The target was a putative pre-16S rRNA nuclease from Clostridia, or possibly one domain of it.

Target sequence: MKRIMGIDIGEKRIGIAVSDLLGLTAQGVETYTRRGEGDAAYIADKAKRLGAETVVAGLPLNMNGTEGPSAAKAREFMEEVRALGLNVVFQDERLSTVSAQRTLLEADVSREKRKKVVDKLAAVYILGAYLETHRTG

The site combined a partly hydrophobic stretch of strands with an adjoining loop and helices bearing lysine and arginine. The binder was an 80-residue minibinder that met it mainly through its second and fourth helices.

Starting binder: DRKKLIEEILKKVLGFDPSSSDKKDILKFLKEFMFYVQDYDSEDSKKFKKELKEYFDNEDEIQLFILEAIDYLLIKLINQ

A model of the two together, with the target as the first chain:
């Protein structure tokens, strides 16, 4: 059995989450600060070190369900990850960031801490949504 | 033996003995454990992660332990 990694691909940061072996929970791991070259290799190496063979990425669709420039960049990034030997899958993320922000507002977390935590929580929600609809027993 | 190491760390660091706990106690601890390992900078979470550095050399190994502990507890819940 293998773990599943979920990522939230941003312009400056990538949120990272990883599953348990049973595919029941999603655990936040890291908010990685992008460096440009080597970002995909970092993600692929982290996945392999944590025992994941599949990487689920949020696909940032427009609210009408169409793909825009952000979706194109996410697809471009994930092709690099796939070339490094990982299975790549996309998950619709249209409302995941909003849900993470609502959770943190209820927890009364400062705005600056919320920004950094939101990126990691977005990856958790992306992976969690994937796990809920793709349970492999 | 990795399973024995997980059990030892749960007992020594977190004061939880899964071999003497029922399903309700294991579920309660698992929920609290997953909350404590979240990155919210609580005093308890920082202290817990600092204590794990006595057992592991880097953050990847600490994260792998956290995941393996969750695996272990989930399996205990399902098989009880």
């Amino acid at each position: 059995m293998k773990r599943i990694m979920g990522i939230d691909i941003g312009e400056k940061r990538i949120g990272i989450a990883v599953s348990d072996l049973l595919g029941l929970t999603a655990q936040g791991v890291e908010t990685y600060t992008r460096r440009g070259e080597g970002d995909a290799a970092y993600i692929a190496d982290k996945a392999k070190r944590l025992g994941a063979e599949t990487v689920v990425a949020g696909l940032p669709l427009n609210m009408n369900g169409t793909e825009g420039p952000s979706a194109a960049k996410a697809r471009e990034f994930m092709e690099e990850v796939r070339a490094l030997g990982l299975n790549v899958v996309f998950q619709d993320e249209r409302l995941s960031t909003v849900s993470a922000q609502r959770t943190l507002l209820e927890a009364d977390v400062s705005r600056e801490k919320r920004k950094k935590v939101v990126d990691k929580l977005a990856a958790v929600y992306i992976l969690g949504a994937y796990l809920e609809t793709h349970r492999t027993g | 033996d990795r399973k024995k190491l997980i059990e030892e760390i749960l007992k020594k660091v977190l004061g939880f003995d899964p071999s003497s706990s029922d399903k309700k106690d294991i579920l309660k601890f698992l929920k609290e454990f997953m909350f404590y390992v979240q990155d919210y900078d609580s005093e308890d979470s920082k202290k817990f992660k600092k204590e794990l550095k006595e057992y592991f050399d880097n953050e990847d190994e600490i994260q792998l332990f956290i995941l393996e502990a969750i695996d272990y507890l989930l399996i205990k819940l399902i098989n009880q």

All structures and outcomes here were computed, and no affinity was measured. Replacements always refer to the binder, and each design was compared with the working design, the best up to that point.

The first design combined D39E and Y40V in a loop, where D39 had no stable contact and Y40 lay against target V117. With these replacements, predicted affinity stayed about where it was, and the starting binder remained the working design. Valine still reached V117 and E39 stayed free, so that contact apparently did not need an aromatic ring.

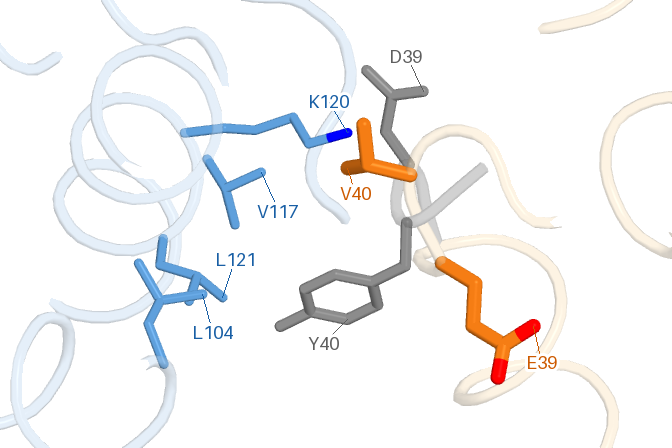
Y40V and D39E near target V117 and K120, with old side chains gray, new ones orange and target residues blue. The close-ups each come from a single predicted structure, whose polar contacts are dashed; the text follows the consensus of the predictions, so the two can differ.

Next came V37P, at a helix 2 residue that grazed target Q27, and Y40W, at the V117 contact. The pair weakened predicted binding. W40 lost V117, P37 only brushed target G28 and V29, and binder I75 settled against target L22. Proline lacks a backbone NH and may have disturbed the helix.

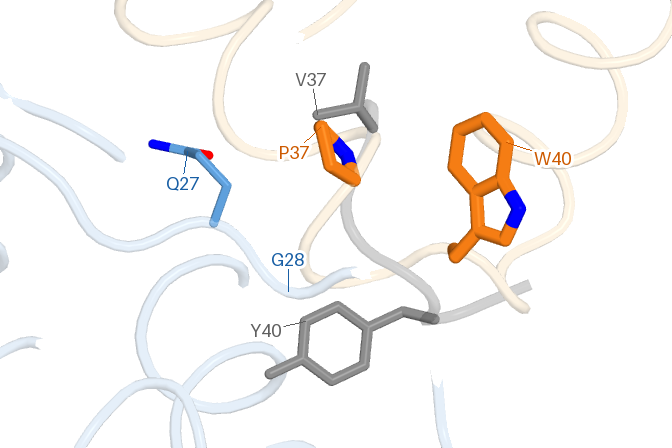
Y40W and V37P with target Q27 and G28, the old binder overlaid on the new pose.

M34Y, L67Y and L74Y changed residues that rested against the target: M34 on T25 and Q27, L67 on R3, V18 and Q27, and L74 on D20, L22 and L24. Due to these replacements, the modelled interaction was severely undermined. The binder could not be placed reliably, perhaps because the rings crowded the interface.

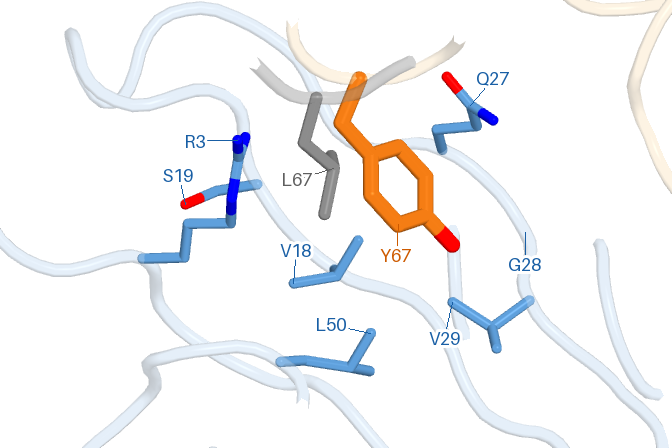
L67Y beside target R3, V18 and Q27.

D57K changed a noncontacting loop residue, while L74I and I75E changed helix 4 residues facing the target's D20–L24 loop. With this set, predicted affinity fell. I74 retained only target D20, and E75 lost isoleucine's light touch on L22, suggesting poorer coverage of the loop's leucines.

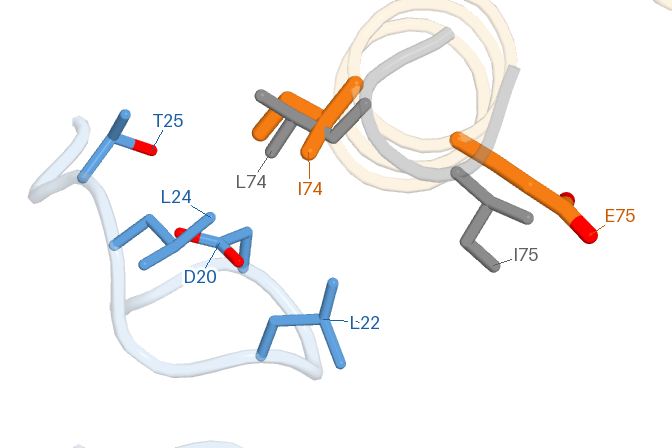
L74I and I75E beside target D20, L22 and L24.

M34S and L67P revisited the residues flanking target Q27, together with D60E, where aspartate formed salt bridges to target K46 and R49. These replacements weakened computed binding. S34 lost contact, P67 kept only V18, and E60 held R49 but not K46. Binder Q63 gained a hydrogen bond to target E30 and binder L64 met target L50, but that apparently did not offset the losses.

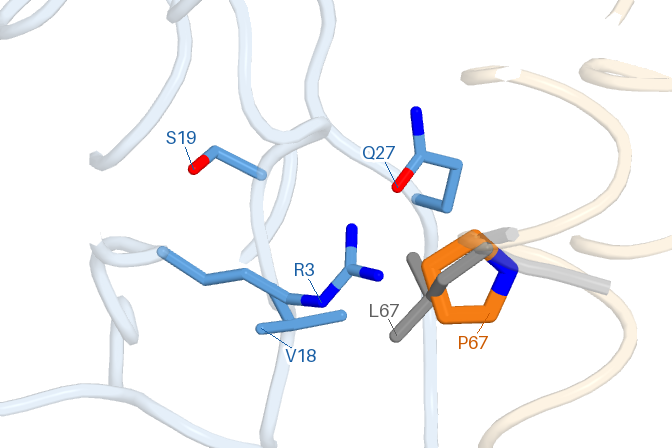
L67P beside target R3, V18 and Q27.

D41E altered a noncontacting loop residue, and D60T removed the helix 4 aspartate paired with target K46 and R49. Due to this pair, the predicted interaction was reinforced, and both replacements entered the working design. T60 hydrogen-bonded to K46 and nestled against R49 and target L50, while the Q63–E30 and L64–L50 binder–target contacts reappeared. Threonine's hydroxyl and methyl plausibly suited this mixed polar and greasy patch. E41 made no stable contact, though its contribution was not isolated.

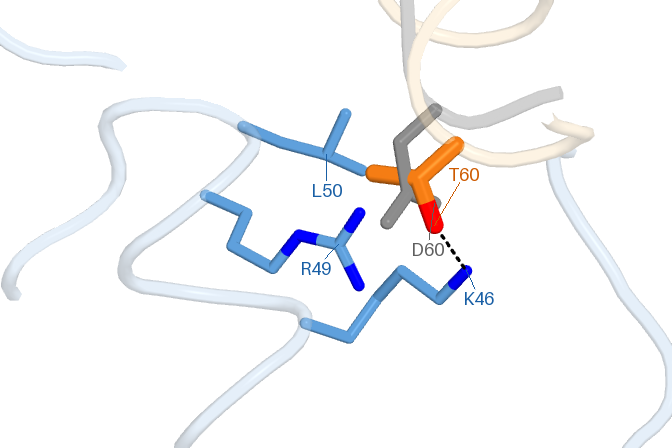
D60T with target K46, R49 and L50.

E41F changed that free loop residue, and L74T changed a leucine now resting only on target D20. With both, predicted affinity fell sharply. F41 merely grazed target V29, and T74 skimmed L22 and L24. Threonine may have been too short to cover the loop.

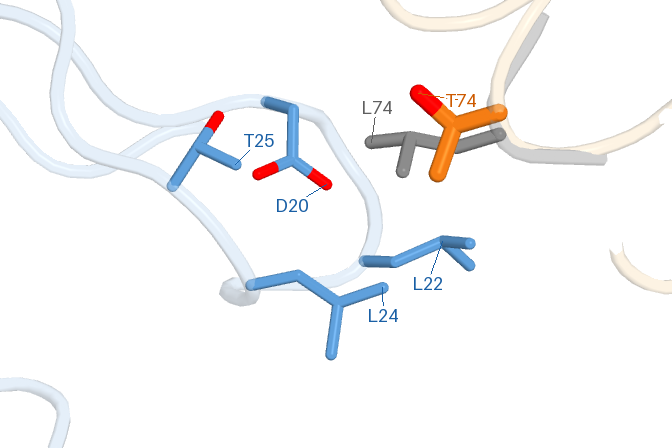
L74T beside target D20, L22 and L24.

Q38D replaced a helix 2 residue lightly touching target V117, K120 and L121, and L67F replaced the leucine seated among target R3, V18, Q27 and L50. The combination greatly weakened predicted binding. No dependable pose emerged. As with tyrosine, a ring at 67 may not have fitted.

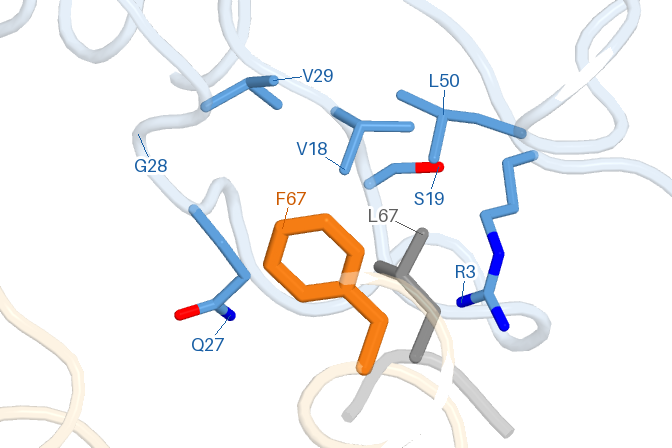
L67F among target R3, V18, Q27 and L50.

L67N changed the same leucine, alongside L64I at the neighboring contact with target L50. Due to these replacements, the modelled interaction was badly undermined. The binder's placement was again uncertain, possibly because a polar amide was costly to bury against V18 and L50.

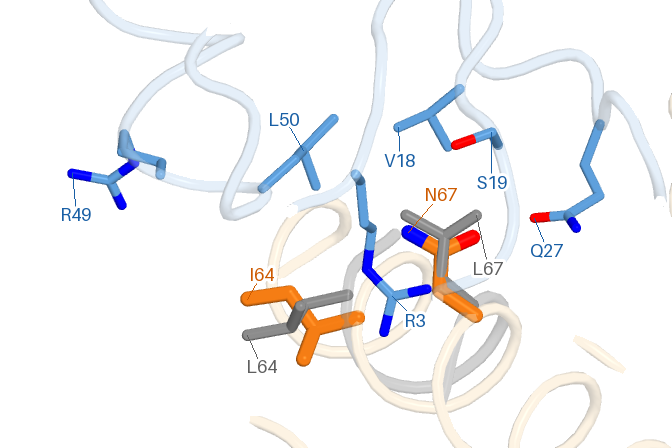
L67N and L64I near target V18 and L50.

The next design carried M34Q, Y40D and N58D. M34 lay against target T25 and Q27, Y40 no longer had a stable contact, and N58, in a loop, brushed target R49. With these replacements, predicted affinity rose, and all three joined the working design. Q34 hydrogen-bonded to Q27 while still lying against it, D40 formed a salt bridge with target K120, and D58 formed one with R49. Matching amide to amide and acid to base probably helped, though no replacement could be credited alone.

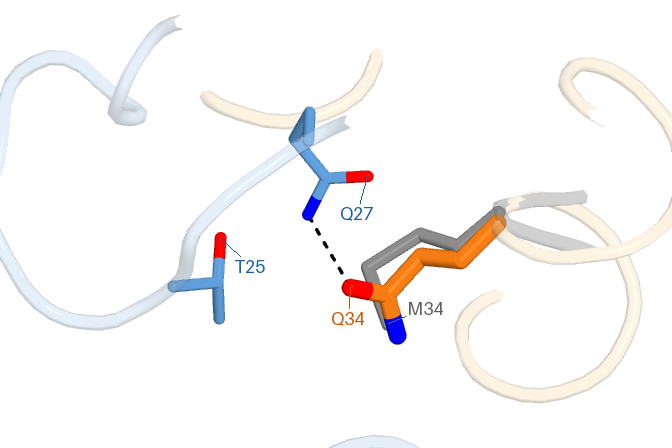
M34Q with target T25 and Q27, the old binder overlaid on the new pose.

L64M and L74I changed the leucines touching target L50 and D20, respectively. They weakened computed binding. Both contacts survived, and binder T60 even gained a hydrogen bond to target R49, so the contacts did not explain the decline.

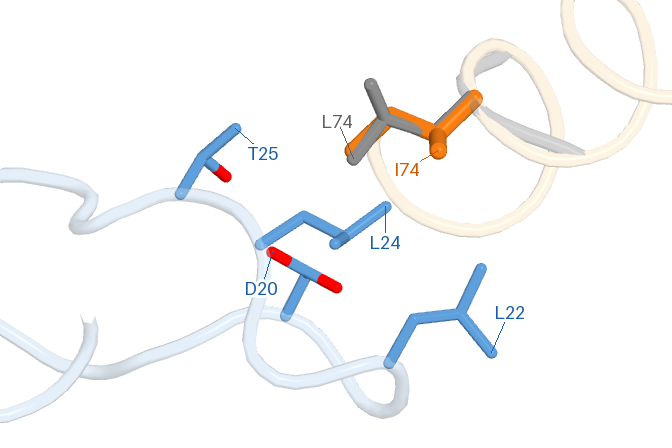
L74I near target D20 and L22, the old binder overlaid on the new pose.

Q38A, E41G and L74R came together. Q38 lay against target G28 and hydrogen-bonded through its backbone to K120, E41 grazed target K116, and L74 touched target D20. Due to this set, the predicted interaction was strongly undermined. A38 kept the backbone bond but lost G28, G41 brushed target K113, and R74 hydrogen-bonded to target T25. Binder Q34 and D40 also lost their partners, suggesting that the helix 2 side had loosened.

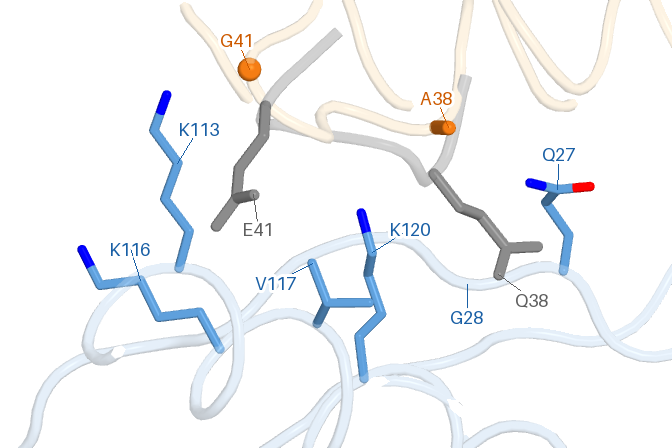
Q38A and E41G near target G28, K116 and K120.

Q63N, L64F and E68Y all lay in helix 4. Q63 touched target V29 and hydrogen-bonded to E30 and K46, L64 met target L50, and E68 grazed target R3. With these replacements, predicted affinity dropped steeply. No trustworthy pose remained. Asparagine may have been too short for glutamine's bonds, or the rings too bulky.

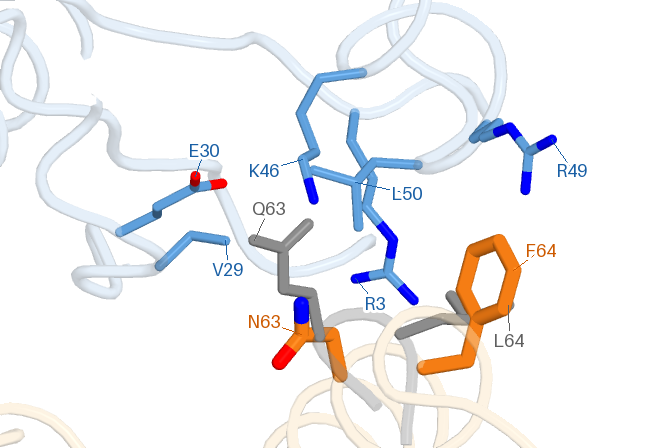
Q63N and L64F near target V29, E30, K46 and L50.

D40N removed the charge paired with target K120, and L74F enlarged the residue on target D20. Together they greatly weakened modelled binding. N40 only brushed K120, and binder Q34 sat less closely against target Q27, although F74 reached both D20 and T25. Losing the salt bridge was a plausible cause, but the ring could also have contributed.

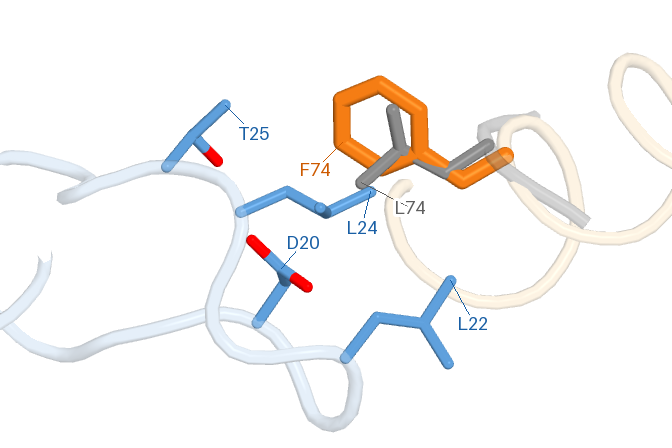
L74F beside target D20 and T25.

D58A and D71F each removed an acid. D58 paired with target R49, while D71, despite sitting near the like-charged target D20, paired with R3, touched L21 and hydrogen-bonded to its backbone. Due to these replacements, the predicted interaction was severely undermined. The binder had no reliable placement, probably because neither new side chain could supply those polar bonds.

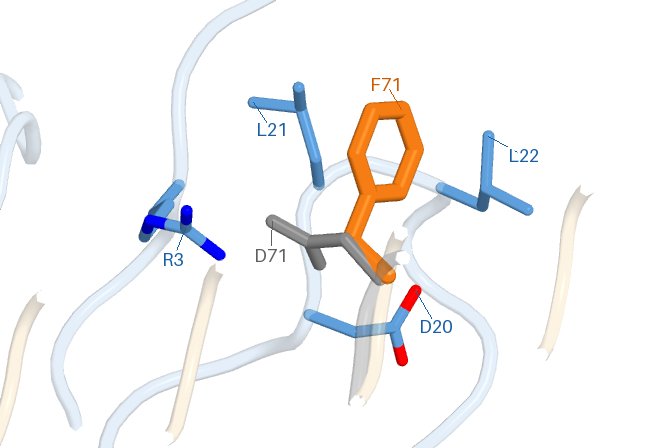
D71F near target R3, D20 and L21, the variant overlaid on the earlier design's pose.

K31I and F35K changed noncontacting helix 2 residues, while T60D restored aspartate against target K46, R49 and L50. With this set, computed affinity fell. I31 and K35 stayed clear of the target, and binder Q38 gained a hydrogen bond to target G28's backbone. D60 formed salt bridges to K46 and R49 but lost L50, and binder D58 lost R49. The neighboring acids may have competed for that arginine.

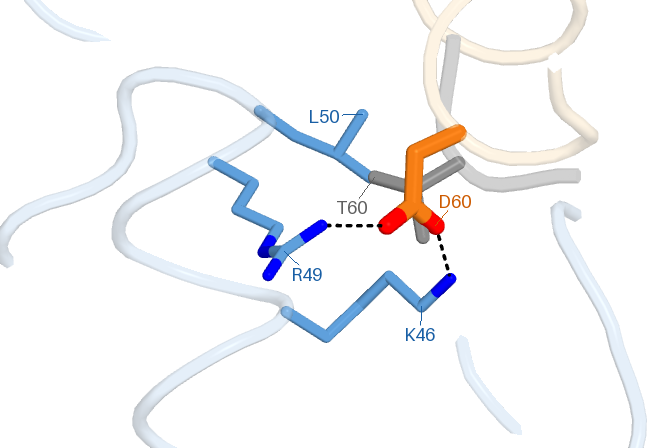
T60D with target K46, R49 and L50.

L64R and L67M replaced the leucines sharing target L50, with L67 also touching R3, V18 and Q27. The pair greatly weakened predicted binding. R64 lost contact and M67 lost Q27. Binder Q34 switched from target Q27 to T25, and the D58 salt bridge disappeared. Arginine was probably a poor match for a hydrophobic spot beside the target's positive R49.

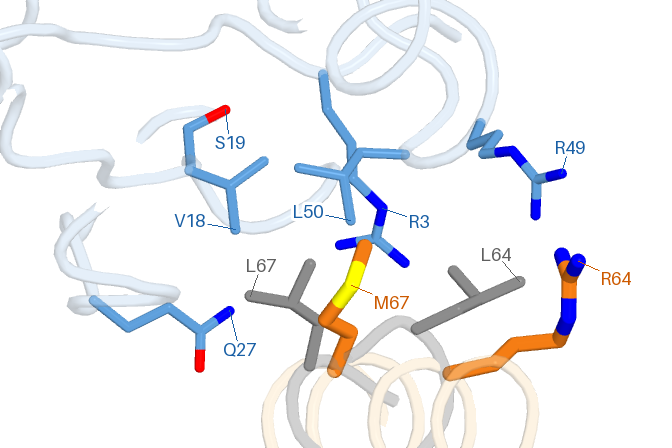
L67M and L64R near target V18, Q27, R49 and L50.

The best design overall therefore carried M34Q, Y40D, D41E, N58D and D60T. It had a confidently modelled interface and was predicted to bind far better than the start.

Final binder: DRKKLIEEILKKVLGFDPSSSDKKDILKFLKEFQFYVQDDESEDSKKFKKELKEYFDDETEIQLFILEAIDYLLIKLINQ

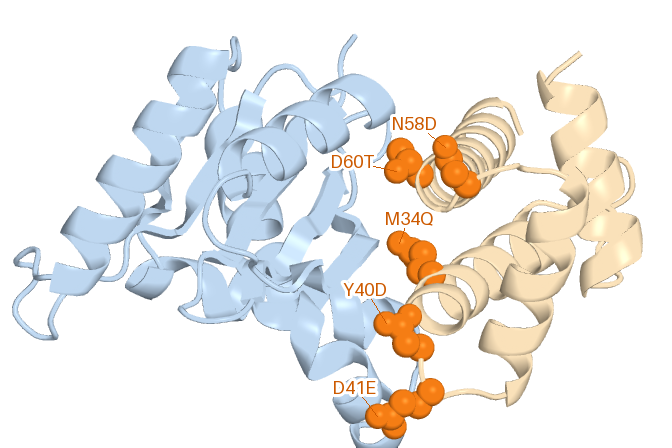
The final complex, with the target pale blue, the binder pale orange and side chains differing from the start as orange spheres.

For this target, the predictions favored a leucine-rich helix 4 bordered by well-placed polar groups. They preferred binder L67 against target R3, V18, Q27 and L50, with L64 on L50, I70 on Q27 and L74 on D20. Around these, they favored glutamine at 34 for target Q27, at 38 for G28 and at 63 for E30 and K46, plus a small, neutral threonine at 60. Acids suited binder positions 40 (target K120), 58 and 61 (target R49), and 71 (target R3).

The things to avoid were aromatic rings on helix 4's contact face, prolines within the helices, removing the paired acids, and trading T60 for an acid. Every design that replaced L64, L67 or L74 was also predicted to bind less well, even with conservative choices. Since replacements always came in groups, these preferences remain inferences about individual positions.